# Mutations at a nanobody interface with Methylacidiphilum tRNA-specific adenosine deaminase

The nanobody covers a largely helical surface of the tRNA-specific adenosine deaminase from Methylacidiphilum, where hydrophobic patches lie among charged side chains beside a β-strand. All structures and effects on binding are computed, and none has been tested experimentally.

Target sequence: MKTDQLEVDNYFMGKALEQAIEAFEKGEVPIGAVIVRDQKILGMGRNRVEECCDVTAHAEIEAIRNAQLLLGDWRLTATTMYVTKEPCLMCYGAILLSRIARVVFGIEDPKKGIFQPRTFFFNGGKKLEITSGIRSEESLELMKRFFFALRNKKRELPLCDIEIS

Starting nanobody: QVQLVESGGGLVQAGGSLRLSCAASESILSFGEMGWFRQAPGPEREFVATITPRLGLTYYRNSVKGRFTISRDNAKNTVYLQMNNMKPEDTAVYYCAADPPNRYVEGYTWAYWGQGTQVTVSS

Folding the sequences together gives this model.
Amino acid sequence: MKTDQLEVDNYFMGKALEQAIEAFEKGEVPIGAVIVRDQKILGMGRNRVEECCDVTAHAEIEAIRNAQLLLGDWRLTATTMYVTKEPCLMCYGAILLSRIARVVFGIEDPKKGIFQPRTFFFNGGKKLEITSGIRSEESLELMKRFFFALRNKKRELPLCDIEIS
Amino acid sequence: QVQLVESGGGLVQAGGSLRLSCAASESILSFGEMGWFRQAPGPEREFVATITPRLGLTYYRNSVKGRFTISRDNAKNTVYLQMNNMKPEDTAVYYCAADPPNRYVEGYTWAYWGQGTQVTVSS
Repeated sequence: MKTDQLEVDNYFMGKALEQAIEAFEKGEVPIGAVIVRDQKILGMGRNRVEECCDVTAHAEIEAIRNAQLLLGDWRLTATTMYVTKEPCLMCYGAILLSRIARVVFGIEDPKKGIFQPRTFFFNGGKKLEITSGIRSEESLELMKRFFFALRNKKRELPLCDIEIS
Repeated sequence: QVQLVESGGGLVQAGGSLRLSCAASESILSFGEMGWFRQAPGPEREFVATITPRLGLTYYRNSVKGRFTISRDNAKNTVYLQMNNMKPEDTAVYYCAADPPNRYVEGYTWAYWGQGTQVTVSS
């Protein structure tokens, strides 16, 4: 039975959105990511920058680390990353170094998401496949709610939660 | 065991409206996503609309956008599908489905399904 790629992409973007919702509820910029191979989730991640006091604690990085841990291998060949927002330069670097074959994202980042990922950063000479705009309305709404709440409501955001023994 | 029970199906004339309900046996806040699917004779079950019960984010199949509205009532553990301006091609068995958050899946399928409710739109 043939599987429609758009249907598969919508499904797994939904799983990335669940991670973004968790980030939202934790007071983080609401970005989520999942890594998939053969329709099996290998890793999930959400933004934890405030929680970890770590500028690199992006959804993509967490998803990559979790997938590598599950496989026992740093190489994520033949995988697709689903991420609710276009990756930044740092995360594209991690995606390329980990040998992820395809990235599917929701909303574009017009300031940080310049056009180079399609043509400029090949790992081993291989082209990274990019699909954009999947379930982008939900990602956009979640981002709008987050930044509206920051501007218009008093609240405490978690700083760093580091346990020192 | 999670149970989903659909109601509100029936016969309606083209252009009419129906409201489907899906009552869950537990708090819908425990799910990452809930939604409606439909199956007409012959073709595969197709997505109709989804909602994230915790934040109310909705997503629609293009062919129903603007005509159908998914909503939830967390106090009643119920998700609704308001179907307006119905067309004969909306005739199908409608299924409610739900998925727990953070589920590591092996395939694109939802964890819990209702038994379905028939919706028939006459010309």

Residues are numbered sequentially along each chain, without an antibody numbering scheme. Each candidate is compared with its parent, the best design so far.

## 1. T58I+D99L

Here T58I+D99L is examined, and predicted binding is greatly diminished. In the parent, binder T58 in CDR2 grazes target E138, while binder D99 in CDR3 forms a salt bridge with target K15. The candidate cannot be placed reliably. Leucine cannot pair with the lysine's charge, which may contribute.

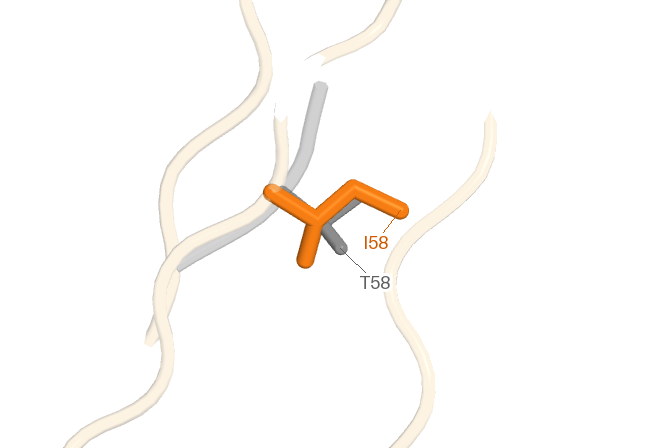
T58I is laid onto the parent's pose, old side chain gray and new orange, with no target residue (blue in close-ups) near enough to draw. The close-ups each come from a single predicted structure, whose polar contacts are dashed; only those that persist from model to model count as bonds in the text.

## 2. T52V+Y104S

Computed for T52V+Y104S: weaker binding. Binder T52 rests against target I21, and binder Y104 lies across target I41, G43 and M44, hydrogen bonding to the M44 backbone. No dependable pose emerges, but serine is probably too small to cover that strand.

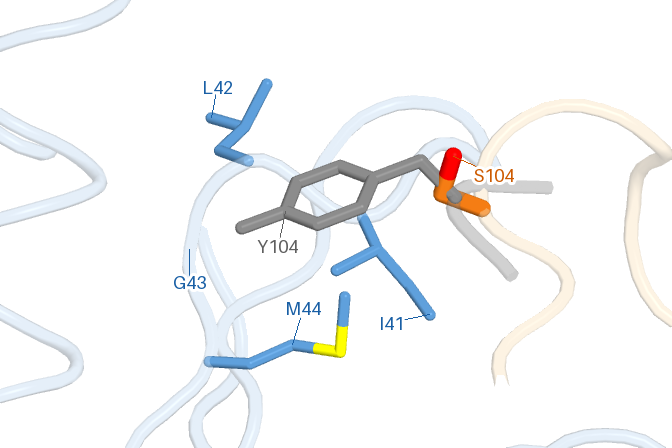
Y104S is shown with target I41, L42, G43 and M44.

## 3. G107A+Y108F

When G107A+Y108F is tried, modeled binding drops steeply. Binder G107 shares a backbone hydrogen bond with target Q39, and binder Y108 contacts target E7, V8 and Y11. The new contacts are uncertain. The added methyl may restrict the loop, although the missing hydroxyl could also matter.

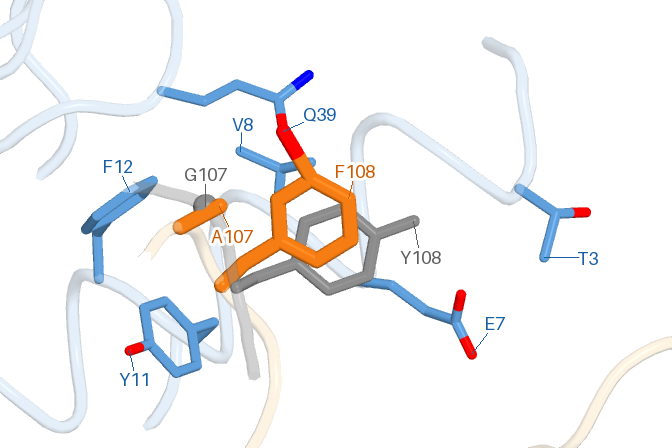
G107A+Y108F appears beside target E7, V8, Y11, F12 and Q39.

## 4. G32N+E33D

With G32N+E33D in place, predicted binding falls sharply. In CDR1, binder G32 skims target E18, and binder E33 forms a salt bridge with target R135. The shorter aspartate may fail to reach the arginine, though the candidate's position is too uncertain to tell.

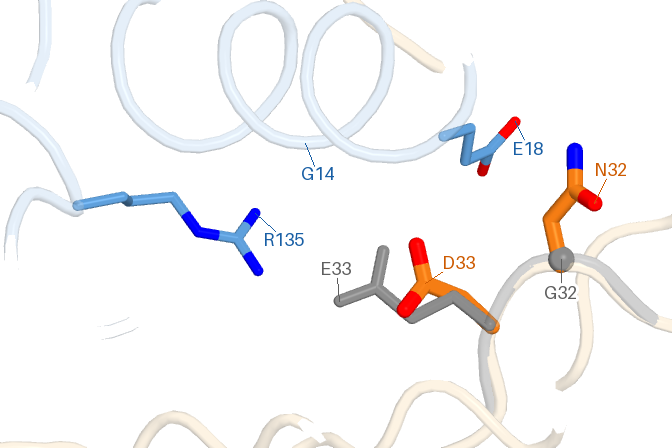
G32N+E33D is overlaid on the parent's pose near target G14, E18 and R135.

## 5. P100I+N102D

Here P100I+N102D is examined, and expected binding is much reduced. Binder P100 brushes target E18, while binder N102 hydrogen bonds to target Q19 and, through its backbone, to E18. No pose is trustworthy. An acid beside target E18 may be repelled, and removing proline may loosen CDR3.

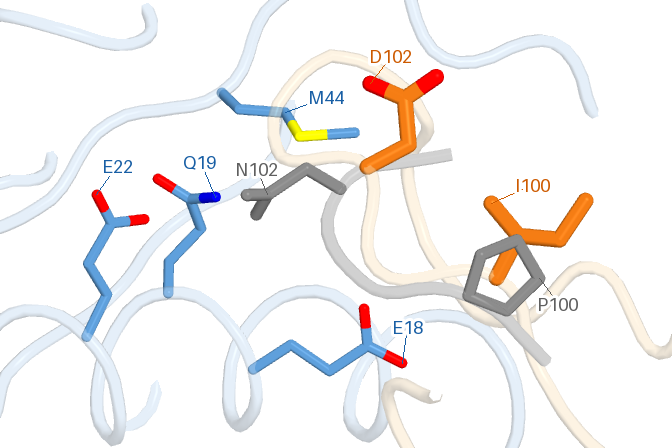
P100I+N102D is overlaid on the parent's pose near target E18, Q19, E22 and M44.

## 6. Y104F+G107F

Computed for Y104F+G107F: weaker binding. Phenylalanine at binder position 104 lacks the hydroxyl that bonds to the target M44 backbone, and at 107 it adds bulk where the loop meets target Q39. Either could be responsible, since the complex is not reliably modeled.

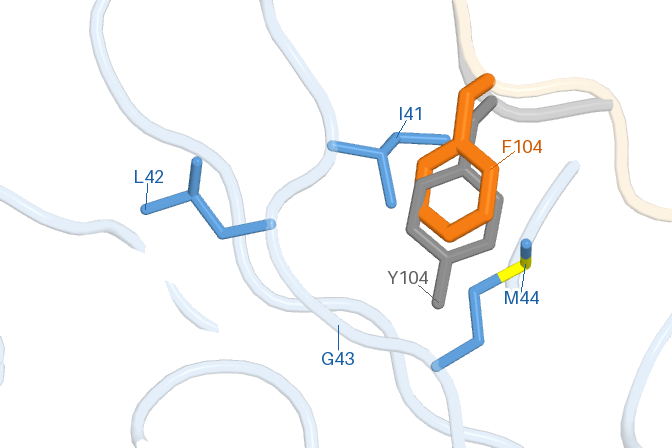
Y104F is shown against target I41, L42, G43 and M44.

## 7. R54L+G107H

When R54L+G107H is tried, binding drops substantially in the model. Leucine removes the charge that pairs binder R54 with target E25, while histidine may crowd the backbone contact with target Q39. Without a settled pose, both explanations remain tentative.

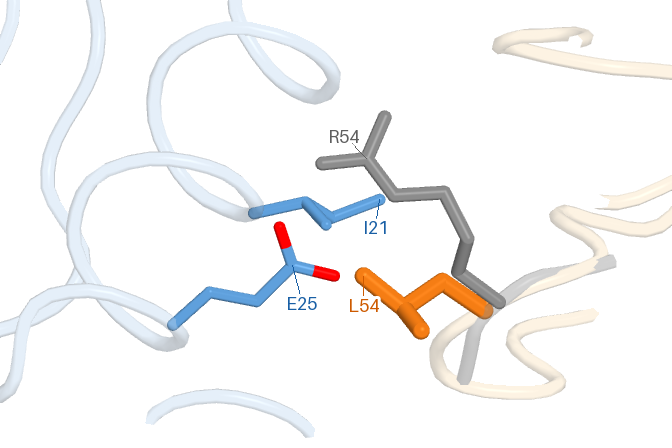
R54L is overlaid on the parent's pose near target I21 and E25.

## 8. G56P+V105G

With G56P+V105G in place, predicted binding rises sharply. Binder G56 only grazes target R145, whereas P56 makes a backbone hydrogen bond to it, replacing that of binder L55. Binder L57 also gains contact with target E138.

Binder V105 contacts target Y11, F12 and I41 and bonds to the I41 backbone, but G105 merely skims target Q39, K40 and I41. These losses do not explain the gain. Proline may stiffen CDR2, or glycine may relax CDR3. This candidate becomes the parent.

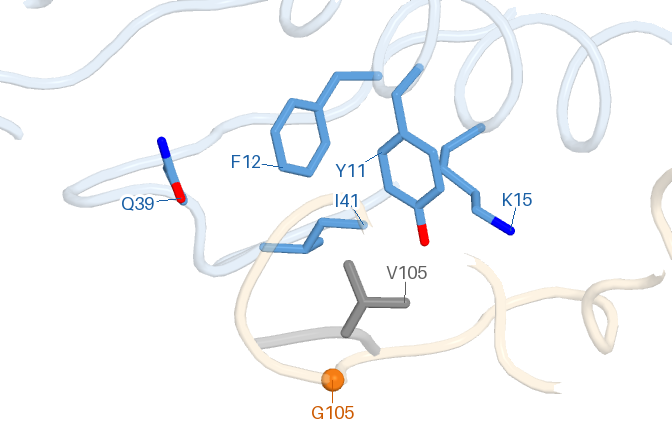
V105G is shown with target Y11, F12, K15, Q39 and I41.

## 9. N102M+R103M

Here N102M+R103M is examined, and computed binding is greatly diminished. Binder M102 contacts target K15, Q19, V34, I41 and M44 but lacks asparagine's hydrogen bonds to target E18 and Q19. Binder position 103 remains peripheral. Hydrogen bonds from binder T50 to target R135 and binder Y104 to target M44 also disappear. The added nonpolar contact apparently fails to compensate.

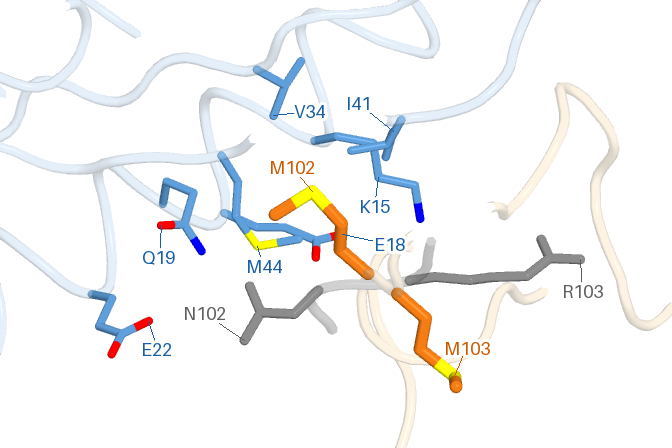
N102M+R103M appears among target K15, E18, Q19, E22, V34, I41 and M44.

## 10. R103L+G107L

Computed for R103L+G107L: much weaker binding. Binder R103 makes only glancing contacts, whereas binder G107 bonds to the target Q39 backbone. The candidate has no reliable placement. Like alanine, phenylalanine and histidine, leucine may disturb a conformation that needs glycine, although none is tested alone.

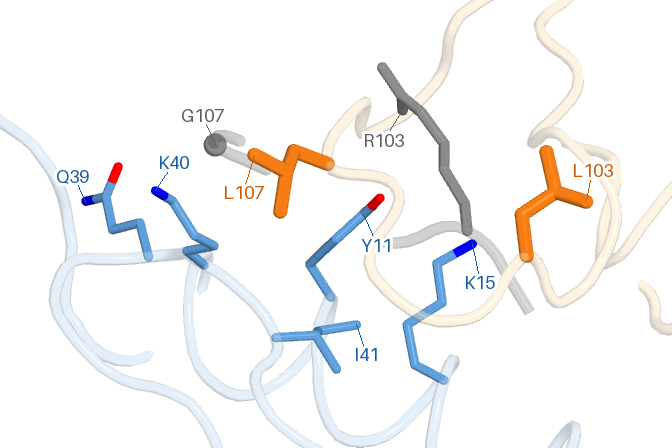
R103L+G107L is overlaid on the parent's pose near target Y11, K15, Q39, K40 and I41.

## 11. G32Q+L55M

When G32Q+L55M is tried, modeled binding drops markedly. Binder G32 lightly touches target E18, and binder L55 nestles against target I21 and F24. The new arrangement is unresolved. Position 32 may have little room for glutamine or asparagine, or flexible methionine may fit the hydrophobic patch less well.

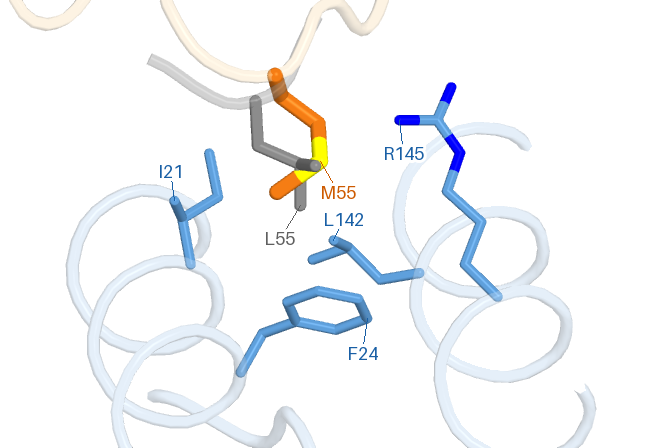
L55M is shown with target I21, F24, L142 and R145.

## 12. P53I+T109G

With P53I+T109G in place, predicted binding rises. Binder position 53 has no persistent target contact before or after. Binder G109 forms a backbone hydrogen bond to target Y11, which T109 only brushes in the parent, and binder D99 now rests against that tyrosine. Binder N102 trades its bond to target Q19 for one to the target K15 backbone. The loops may have resettled, though neither mutation can be credited alone. Both are carried forward.

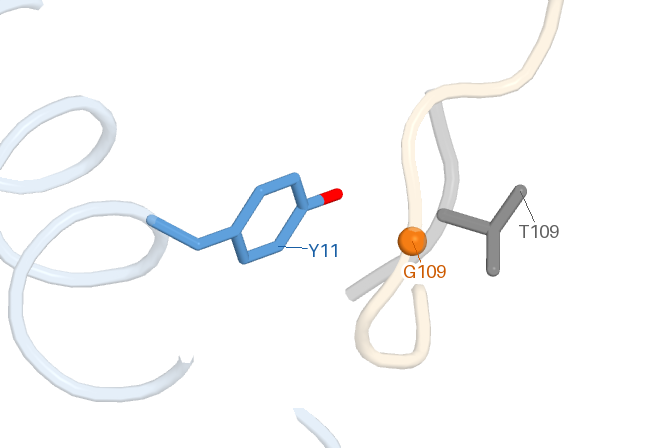
T109G is shown beside target Y11.

## 13. D99Y+N102E

Here D99Y+N102E is examined, and expected binding is severely diminished. Binder Y99 contacts target Y11 and K15 but loses aspartate's hydrogen bond to the former and salt bridge to the latter. Binder E102 gains a bond to target Q19, loses that to the K15 backbone, and brings negative charge near target E18 and E22. Poorer electrostatics is a plausible cause.

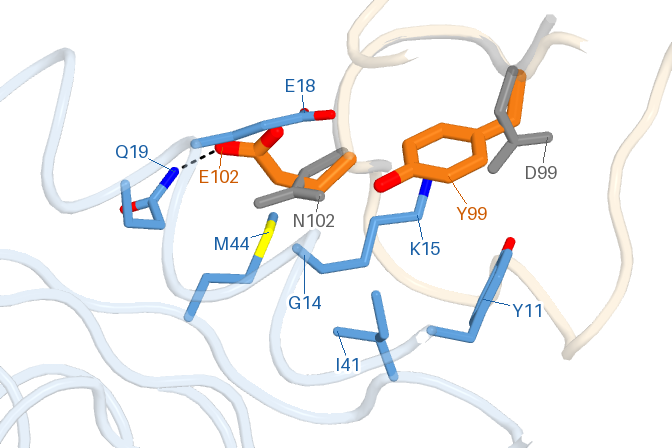
D99Y+N102E appears with target Y11, K15, E18, Q19 and M44.

## 14. E33Y+Y104R

Computed for E33Y+Y104R: weaker binding. Binder Y33 gives up the salt bridge to target R135, instead touching target G14 and E18 and bonding to the G14 backbone. Binder R104 keeps contact with target L42 but loses G43, M44 and the parent's hydrogen bond to target N66. Arginine seems to cover the strand less effectively than tyrosine.

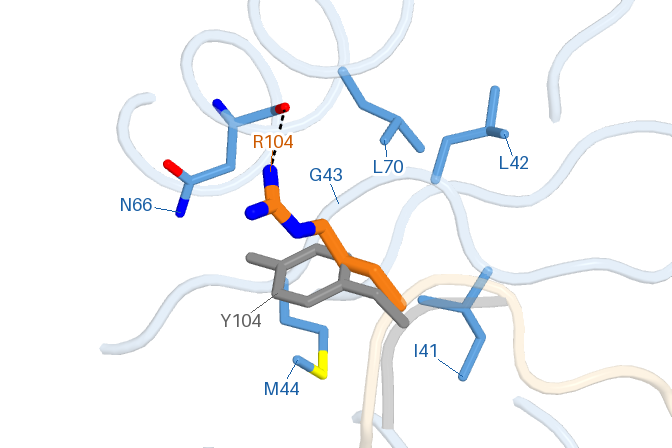
Y104R is shown with target I41, L42, G43, M44, N66 and L70.

## 15. G109R+W110F

When G109R+W110F is tried, modeled binding rises. Binder R109 loses the backbone bond to target Y11, while binder F110 lies against that tyrosine as tryptophan does in the parent. Binder R103 now hydrogen bonds to target Y11, and binder Y104 regains target I41. Binder N102 recovers its bond to target Q19, giving up contact with K15 and packing against E18. The gain may reflect this wider CDR3 adjustment. Both mutations are retained.

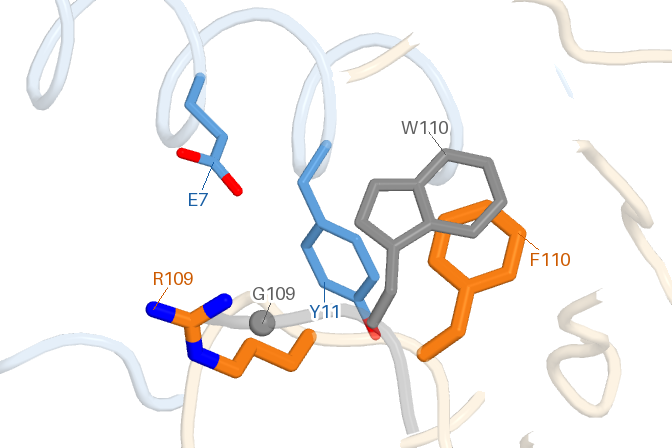
G109R+W110F is shown beside target E7 and Y11.

## What the predictions favor

Candidate 15 is the best overall. It differs from the start by P53I+G56P+V105G+T109R+W110F and is predicted to bind far better, with a confidently modeled interface.

Final nanobody: QVQLVESGGGLVQAGGSLRLSCAASESILSFGEMGWFRQAPGPEREFVATITIRLPLTYYRNSVKGRFTISRDNAKNTVYLQMNNMKPEDTAVYYCAADPPNRYGEGYRFAYWGQGTQVTVSS

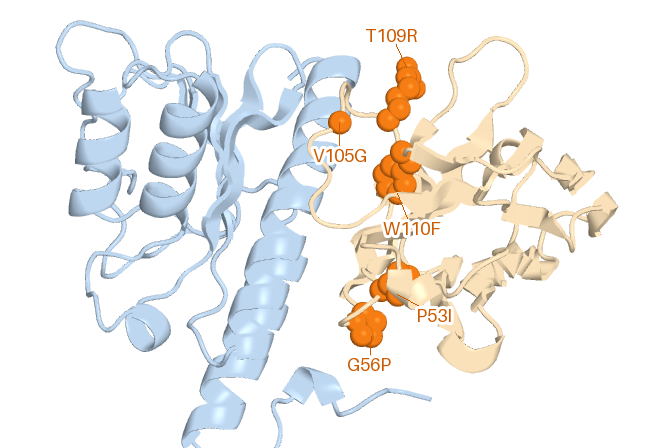
The final complex shows the target in pale blue and the binder in pale orange, with side chains that differ from the start as orange spheres.

In CDR2, the predictions favor hydrophobic side chains at binder L55 and L57, covering target I21, F24 and L142, and an aromatic hydrogen-bonding residue at binder Y59 beside target N10. Complementary charges pair binder E33, R54, K65 and D99 with target R135, E25, E137 and K15, respectively. In CDR3, they favor a neutral amide at binder 102, tyrosine at 104 over the target strand, glycine at 107 beside target Q39, and aromatic rings at 108 and 110 against target Y11.

The predicted gains accompany changes involving glycine or proline, suggesting that loop shape matters alongside direct contact. Because every mutation has a partner, preferences at single positions remain inferences. With that caution, the predictions argue against breaking the salt bridges, enlarging binder G32 or G107, replacing binder Y104, or placing an acidic or nonpolar side chain at binder position 102.